# Reading the interface of an antibody against a helix-turn-helix protein

The starting design is an antibody Fv with a heavy chain (HC) and a light chain (LC), set against a largely helical site on a helix-turn-helix domain protein.

Target: MGGNAYTDGLNYDLIKKAVHGEKDALEEILRVYEPFHNALVTREVIGPDGKIHKEIDEDKKIQVQMHLLEVIQTKWRELI

Starting design: VH: EVQLLESGGDLIQPGGSLRLSCAASGVTLSLYPISWVRQAPGKGLEWVSIIYFRGRTRYADSVKGRFTISRDNSKNTLYLQMHSLRAEDTAVYYCARLTLLFYFDVWGKGTTVTVSS VL: DIVMTQSPSFLSASVGDRVTITCRASQGLGYDLAWYQQKPGKAPKLLIQAIAVLHSGVPSRFSGSGSGTEFTLTISSLQPEDFATYYCQQGEGLPYTFGQGTKVEIK

In silico complex, binder last:
Amino acid sequence: MGGNAYTDGLNYDLIKKAVHGEKDALEEILRVYEPFHNALVTREVIGPDGKIHKEIDEDKKIQVQMHLLEVIQTKWRELI
Amino acid sequence: EVQLLESGGDLIQPGGSLRLSCAASGVTLSLYPISWVRQAPGKGLEWVSIIYFRGRTRYADSVKGRFTISRDNSKNTLYLQMHSLRAEDTAVYYCARLTLLFYFDVWGKGTTVTVSS
Amino acid sequence: DIVMTQSPSFLSASVGDRVTITCRASQGLGYDLAWYQQKPGKAPKLLIQAIAVLHSGVPSRFSGSGSGTEFTLTISSLQPEDFATYYCQQGEGLPYTFGQGTKVEIK
Repeated sequence: MGGNAYTDGLNYDLIKKAVHGEKDALEEILRVYEPFHNALVTREVIGPDGKIHKEIDEDKKIQVQMHLLEVIQTKWRELI
Repeated sequence: EVQLLESGGDLIQPGGSLRLSCAASGVTLSLYPISWVRQAPGKGLEWVSIIYFRGRTRYADSVKGRFTISRDNSKNTLYLQMHSLRAEDTAVYYCARLTLLFYFDVWGKGTTVTVSS
Repeated sequence: DIVMTQSPSFLSASVGDRVTITCRASQGLGYDLAWYQQKPGKAPKLLIQAIAVLHSGVPSRFSGSGSGTEFTLTISSLQPEDFATYYCQQGEGLPYTFGQGTKVEIK
């Protein structure tokens, strides 16, 4: 398993389109990052059965997705 | 398996020049930003330089004008050309892959540069 | 430049101890905070990315937390192979900077 699986599906053309705000490119990058964001925002809660379950904090997931969009249009300009 | 292997470190006098190489296998270097990061004896890590997808380069202030990073895509090899070397450039030099989340996930073994009279 | 300051610089601990290392940034960071482990004579090895996401193959006794300007690396039960120097690193802006390191030694 590669140590950087989250970025293996990204290429220069996709990144360039995303930096310029192209909607389809931004959506594809969000899709590529979704497993990473899910891992980042998973929390433990006590379920109806009294046992500890893992669930995604949906408010935090929106926050990290919005942050990625900002990063793409700022910091990712350095990459191209 | 991704591997980065540095070479070219040596003992050199102040004012001298060296070229470091970083040969990559299991990864195409042009698909990732690649950096040089150095570590002086007994000290911490210092980012030195980076080259991006299309060859844009950036440098730490401490090395600007003296060091040049470059990449030969046909050889899948990164270079650091160092000029006007100073005692404070003495370090182990690593090449390291930067991810798009801005951390270094793959590191080479390092090559040692010693600048001493 | 974003200055990264680790505390403590040196820590003496026993196998089984809970160890916490703090990293402070001179300005607020987003999620671009990583932790590395380095053993003598070896290259740094990525432990944690994006504040809290364990790198592949890193044992679950390692955890990260924090936000803004203050971040922590925790080892819940120190093992013999964990005696090393630990570095935080910010990727928010150039130049990418590292903390000065925290050396963890056997007591």

Numbering runs sequentially along each chain, and residues without HC or LC belong to the target. HC CDR-H2 lies against Y12, I15, E78 and L79, while CDR-H3 reaches L10, Y33, F36 and W76. The LC covers F36, L40, V64 and H67 and pairs with K75.

All structures and binding outcomes here are computational estimates, and none has been measured. Each variant is compared with the parent sequence, the best design up to that point.

## HC R54I

Q: HC R54, in CDR-H2, rests against Y12. What does a hydrophobic isoleucine do here?

A: The variant ranks about level, so the parent stays. Isoleucine touches Y12 and I80, while HC L100 loses L79. The arginine's charge seems dispensable.

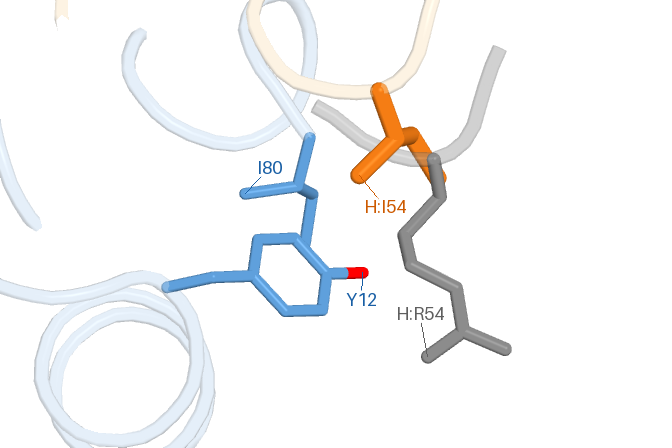
HC R54I beside Y12 and I80, with the old side chain gray, the new one orange and target residues blue. Throughout, dashed lines are the polar contacts of just the one model drawn; the text counts only contacts that most of the models share.

## HC R58N and LC Y31L

Q: HC R58 in CDR-H2 forms a salt bridge with E78, and LC Y31 in CDR-L1 covers L40, V64 and H67. What if they become asparagine and leucine?

A: The predicted effect is neutral, and the parent stays. Asparagine leaves the target and leucine retains only H67. HC Y52 gains a hydrogen bond to E78, which may offset the losses.

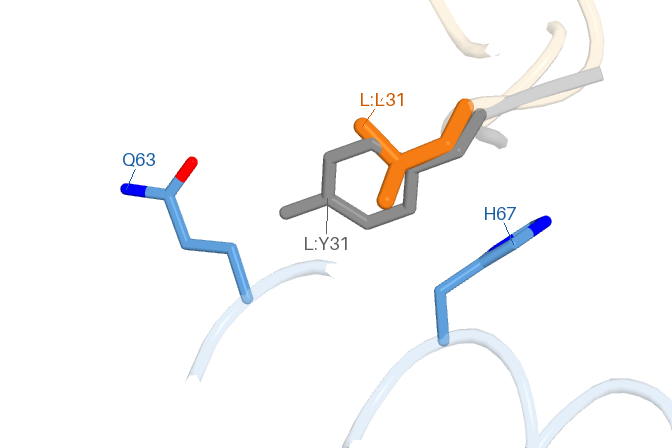
LC Y31L near Q63 and H67, with the old binder laid onto the new pose.

## HC L101A and LC Y31R

Q: HC L101, in CDR-H3, lies against Y33 and F36. What follows if it shrinks to alanine while arginine replaces LC Y31 over L40, V64 and H67?

A: This variant ranks far lower, has no reliable pose and is dropped. Lost packing or a charge beside hydrophobic residues could be responsible.

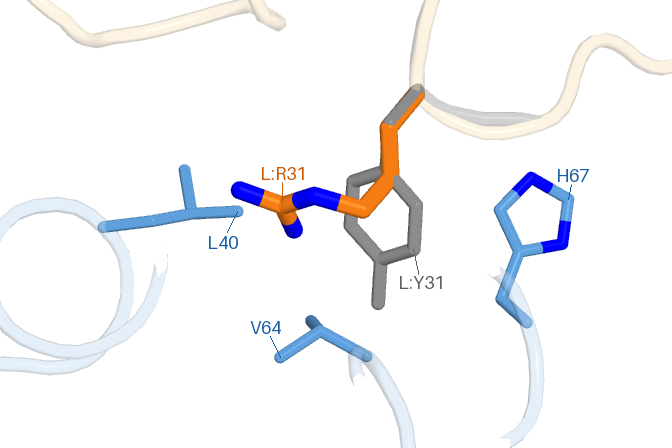
LC Y31R near L40, V64 and H67, with the variant laid onto the earlier design's pose.

## HC L101N and LC G30D

Q: HC L101 meets Y33 and F36, and LC G30 in CDR-L1 just grazes H67. How do asparagine and aspartate fare?

A: The pair ranks higher and becomes the parent sequence. HC N101 hydrogen-bonds to Y33, LC D30 settles against H67, and the L79 contact passes from HC L100 to HC F102. The amide plausibly suits the tyrosine hydroxyl, but either substitution could supply the gain.

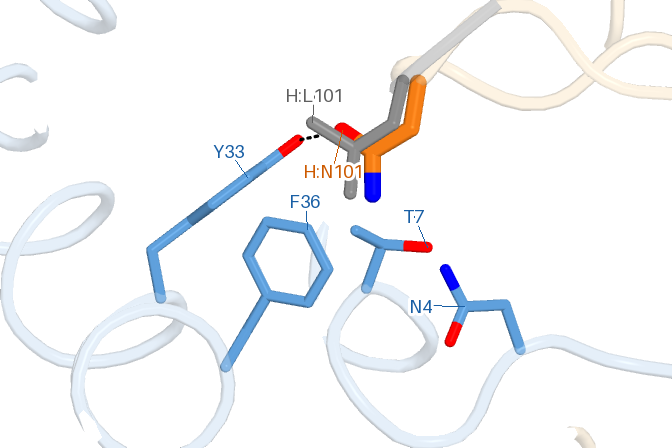
HC L101N among N4, T7, Y33 and F36.

## HC L100Q and HC N101P

Q: In CDR-H3, HC L100 nestles among L10, I15 and W76, with a backbone hydrogen bond to W76, and HC N101 bonds to Y33. What about glutamine and proline?

A: They are predicted to destabilize the complex greatly and are discarded. No dependable pose emerges. Glutamine may be too polar for this pocket, and proline may distort the loop.

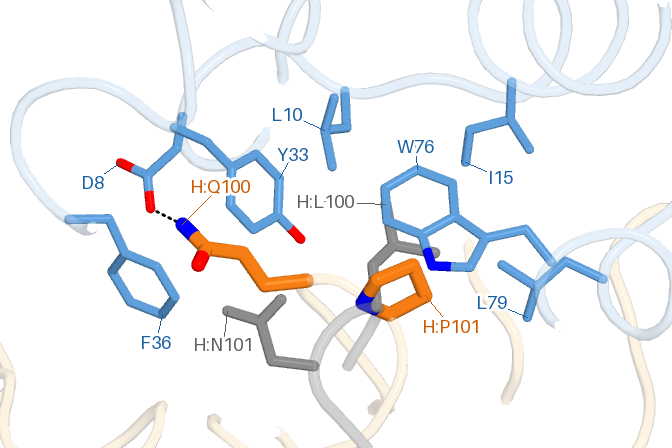
HC L100Q and HC N101P with D8, L10, I15, Y33, F36, W76 and L79.

## HC L100I

Q: What if HC L100, among L10, I15 and W76, changes only to its isomer isoleucine?

A: The predicted effect is strongly negative, the pose is uncertain, and leucine stays. Hydrophobicity alone appears insufficient: branching next to the backbone may spoil the fit or the bond to W76.

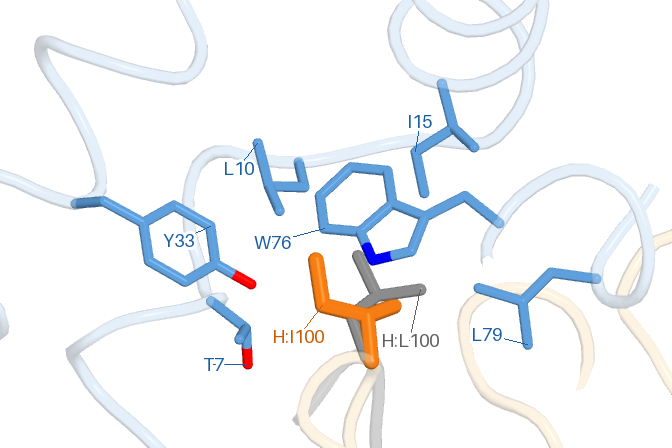
HC L100I with T7, L10, I15, Y33, W76 and L79.

## HC N101L and HC Y103L

Q: HC N101 hydrogen-bonds to Y33, and HC Y103, also in CDR-H3, to N4. How does leucine do at both?

A: The variant ranks much lower and is set aside. HC L101 touches Y33 and F36, HC L103 has no lasting contact, and HC L100 loses its bond to W76. LC D30 gains a hydrogen bond to H67, apparently too little to replace those lost.

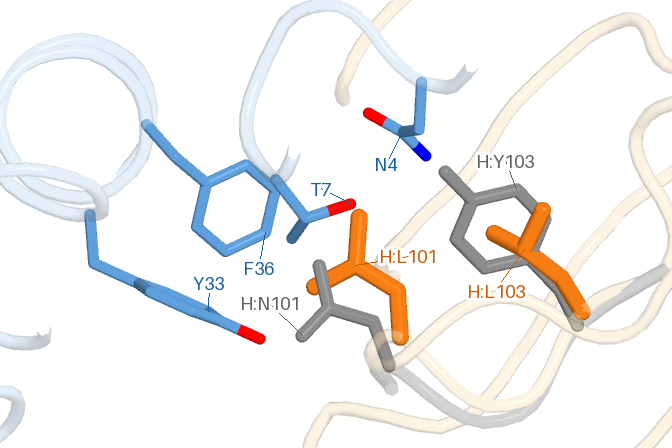
HC N101L and HC Y103L near N4, T7, Y33 and F36.

## LC Q49N

Q: The framework residue LC Q49 leans on F36. What happens when it is one methylene shorter?

A: A large destabilization is predicted, so glutamine remains. Asparagine only brushes F36, suggesting that reach matters even when the amide is preserved.

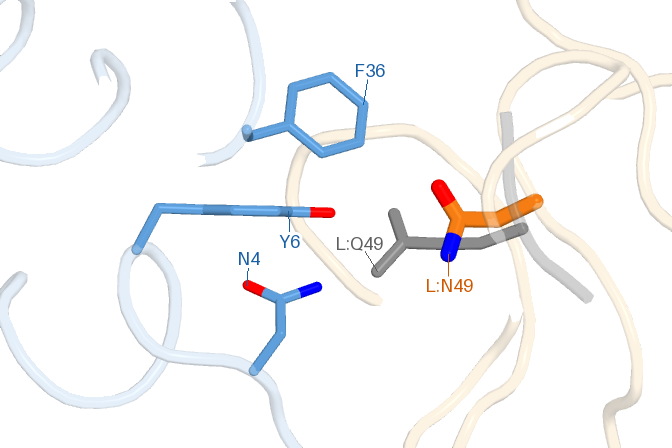
LC Q49N near N4, Y6 and F36.

## LC D30N and LC A50V

Q: LC D30 sits against H67, and LC A50 in CDR-L2 against F36. What do asparagine and valine bring?

A: Their predicted effect is sharply negative, with no trustworthy pose, and neither is kept. Valine may crowd F36, or the aspartate's charge may be missed near H67.

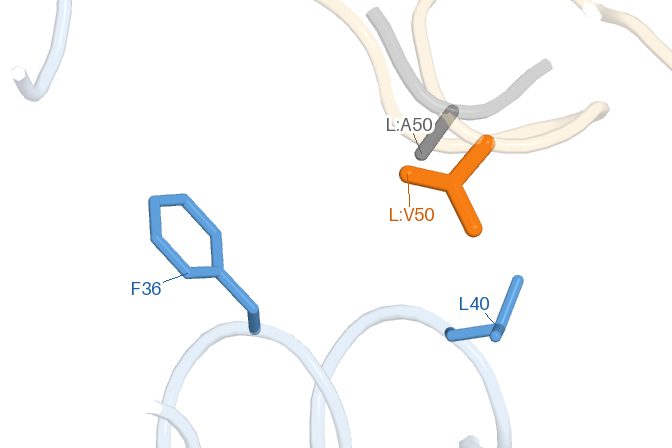
LC A50V beside F36 and L40.

## HC R97L and HC Y103Q

Q: HC R97, at the base of CDR-H3, skims G2 and G3, while HC Y103 bonds to N4. What if they become leucine and glutamine?

A: The variant falls far below the parent and is dropped. Its pose is unresolved. These residues may support the loop's shape as well as meeting the target's N-terminus.

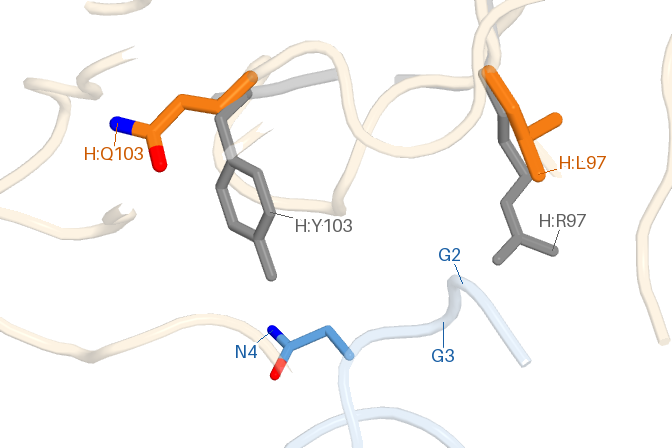
HC R97L and HC Y103Q near G2, G3 and N4, with the variant laid onto the earlier design's pose.

## HC R56S and HC D105P

Q: HC R56 in CDR-H2 makes a salt bridge with E78. HC D105 in CDR-H3 touches G2 and bonds to the N4 backbone. How do serine and proline compare?

A: Together they rank much lower, leaving the parent unchanged. Serine hardly reaches E78, and proline makes no stable contact. Either lost polar interaction could account for the drop.

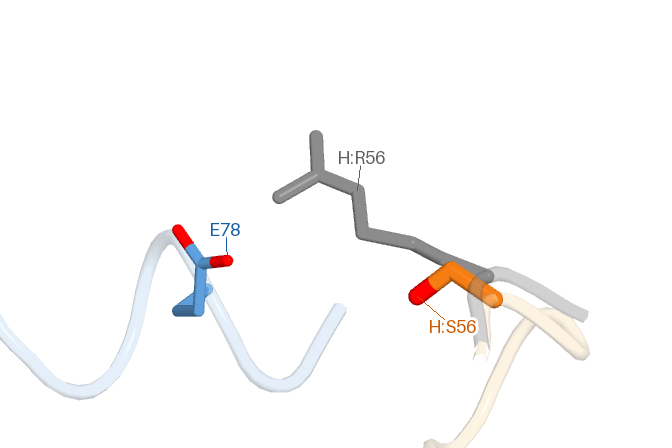
HC R56S beside E78.

## HC L100F and HC N101L

Q: HC L100 adjoins L10, I15 and W76, and HC N101 bonds to Y33. What results from phenylalanine and leucine?

A: The complex is predicted to be much less stable, and both are discarded. Phenylalanine keeps the backbone bond but trades packing with W76 for L79, while leucine touches Y33 and F36 without a hydrogen bond. HC F102 loses L79 and LC E92 loses its backbone bond to K75, so the ring may displace its neighbors.

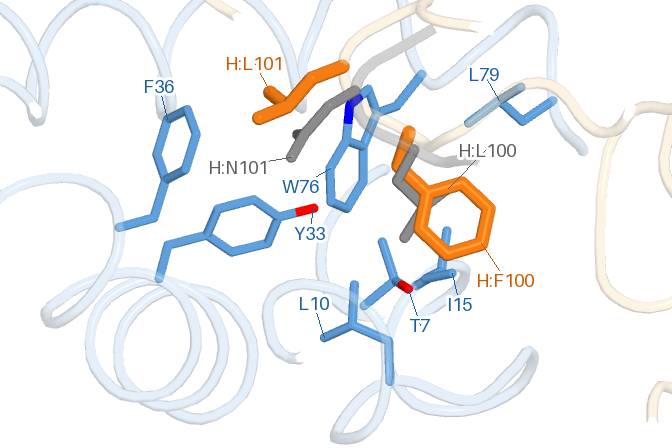
HC L100F and HC N101L with T7, L10, I15, Y33, F36, W76 and L79.

## HC F53Y

Q: HC F53 in CDR-H2 contacts Y12, I15, L79 and I80, and its backbone bonds to that of L79. What does adding a hydroxyl do?

A: The predicted effect is positive, and HC Y53 joins the parent sequence. It retains Y12, L79 and the backbone bond, but loses I15 and I80 in this model. The contacts do not explain the gain.

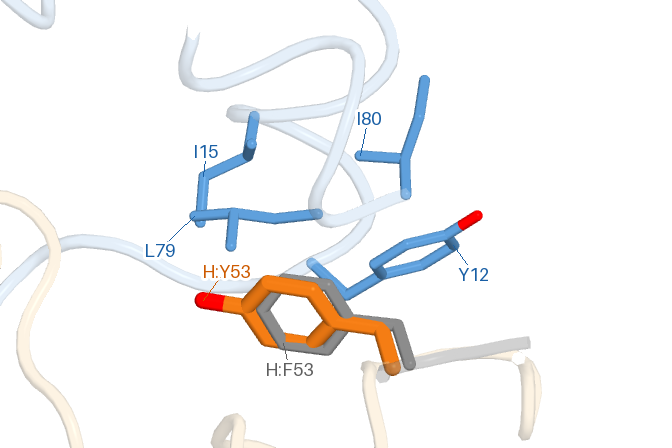
HC F53Y among Y12, I15, L79 and I80.

## HC Y52I and HC N101I

Q: HC Y52 in CDR-H2 bonds to E78 and lies against E78 and L79. HC N101 bonds to Y33 and now also touches F36. What if both become isoleucine?

A: This variant ranks far lower, lacks a credible pose and is not kept. Isoleucine can make neither side-chain hydrogen bond, which may be the cause.

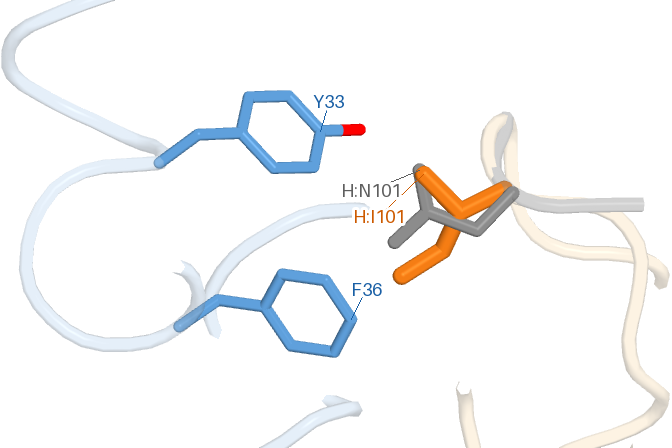
HC N101I beside Y33 and F36.

## HC F102A

Q: HC F102 in CDR-H3 spans K75, W76 and L79. How does alanine do in its place?

A: It is predicted to destabilize the complex severely, and no pose is well supported. Phenylalanine stays, its ring probably filling space that a methyl group cannot.

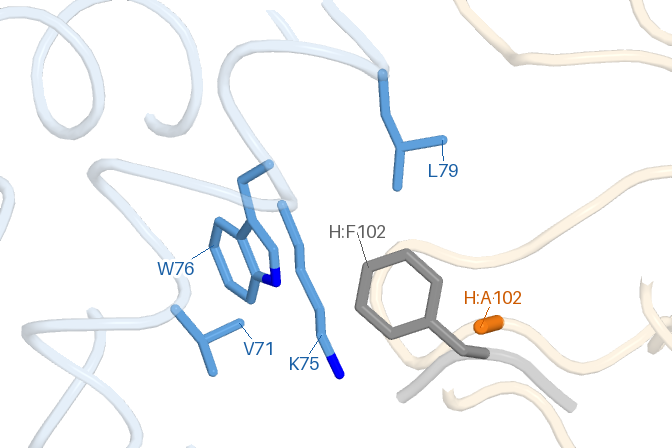
HC F102A with V71, K75, W76 and L79.

## HC R58K and HC L100W

Q: HC R58 pairs with E78, and HC L100 meets L10, I15 and W76. What comes of lysine and tryptophan?

A: The predicted effect is heavily negative, so the parent stands. Tryptophan adds L79 and I80, and HC F102 gains V71. However, lysine leaves the target, HC Y52 and HC R56 lose their bonds to E78, and HC Y53 loses packing with L79. The bulky ring may push CDR-H2 away.

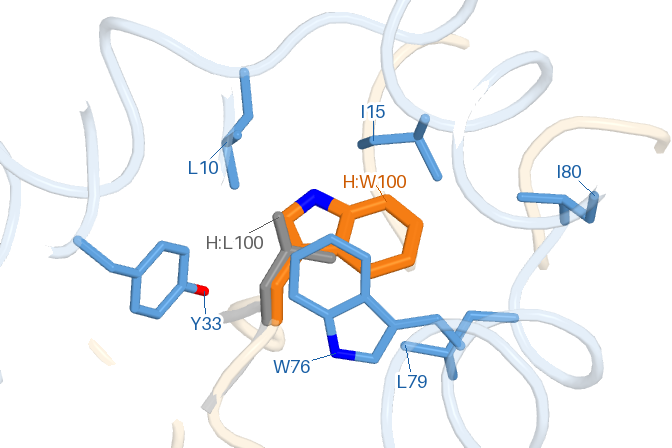
HC L100W with L10, I15, Y33, W76, L79 and I80.

## HC R58H

Q: What if histidine alone replaces HC R58, the salt-bridge partner of E78?

A: The variant ranks lower, and arginine stays. Histidine has no steady contact and HC Y52 loses its bond to E78, though HC V106 picks up G2. The earlier asparagine variant had that tyrosine bond and ranked level, so losing both interactions may be what costs.

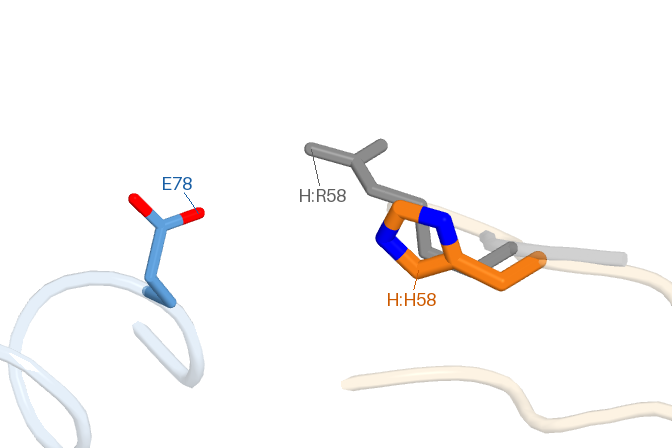
HC R58H near E78.

## HC P33V and LC A52K

Q: HC P33 in CDR-H1 touches L79, while LC A52 in CDR-L2 has no lasting target contact. What do valine and lysine change?

A: They are predicted to stabilize the complex, and both are carried forward. Valine retains L79, and lysine lies along L40 and hydrogen-bonds to its backbone, while HC N101 loses F36. The lysine's reach is a plausible explanation, but valine may contribute too.

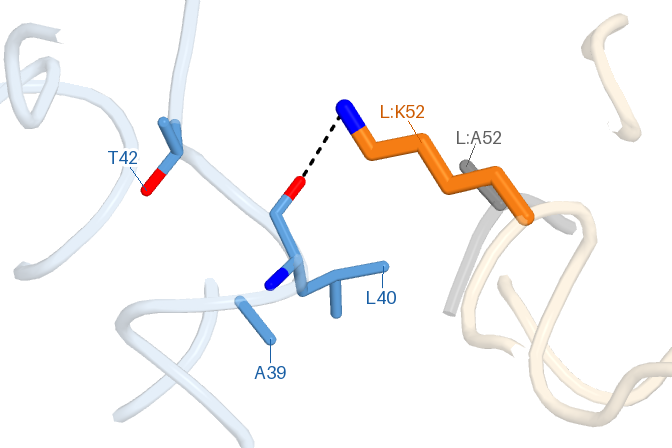
LC A52K near A39, L40 and T42.

## What this target wants

The best design carries HC P33V, HC F53Y, HC L101N, LC G30D and LC A52K. It ranks far higher than the start, and its interface is predicted with confidence.

Final design: VH: EVQLLESGGDLIQPGGSLRLSCAASGVTLSLYVISWVRQAPGKGLEWVSIIYYRGRTRYADSVKGRFTISRDNSKNTLYLQMHSLRAEDTAVYYCARLTLNFYFDVWGKGTTVTVSS VL: DIVMTQSPSFLSASVGDRVTITCRASQGLDYDLAWYQQKPGKAPKLLIQAIKVLHSGVPSRFSGSGSGTEFTLTISSLQPEDFATYYCQQGEGLPYTFGQGTKVEIK

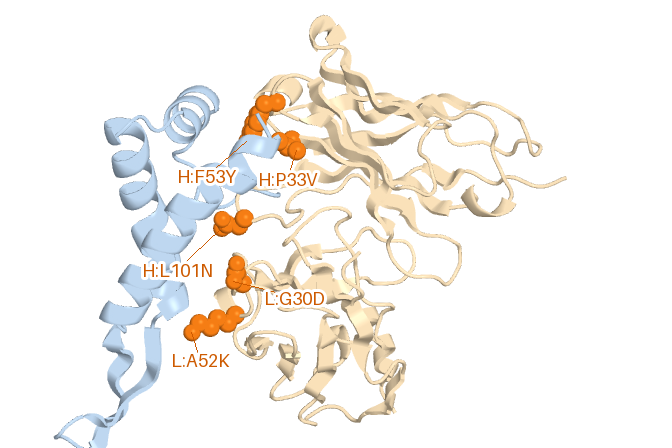
The final complex, with the target pale blue, the binder pale orange and side chains that differ from the start as orange spheres.

The predictions favor a closely fitted hydrophobic center: leucine at HC 100 against L10, I15 and W76, and phenylalanine at HC 102 across K75, W76 and L79. Tyrosine is preferred to phenylalanine at HC 53, beside Y12 and L79. F36 is best served by the long amide of LC Q49, with a small LC A50 alongside.

Around this center, the favored design offers polar partners. HC Y52, HC R56 and HC R58 engage E78, HC N101 meets Y33, and HC Y103 meets N4. LC D32 pairs with K75, LC D30 adjoins H67, and LC K52 reaches the L40 backbone. Apart from HC R58, these were changed only in pairs or not at all, so their individual worth is uncertain.

The predictions argue against isoleucine at HC 100, shortening HC F102 or LC Q49, and stripping hydrogen bonds from E78. More tentatively, they disfavor polar or aromatic side chains at HC 100 and prolines at HC 101 or HC 105.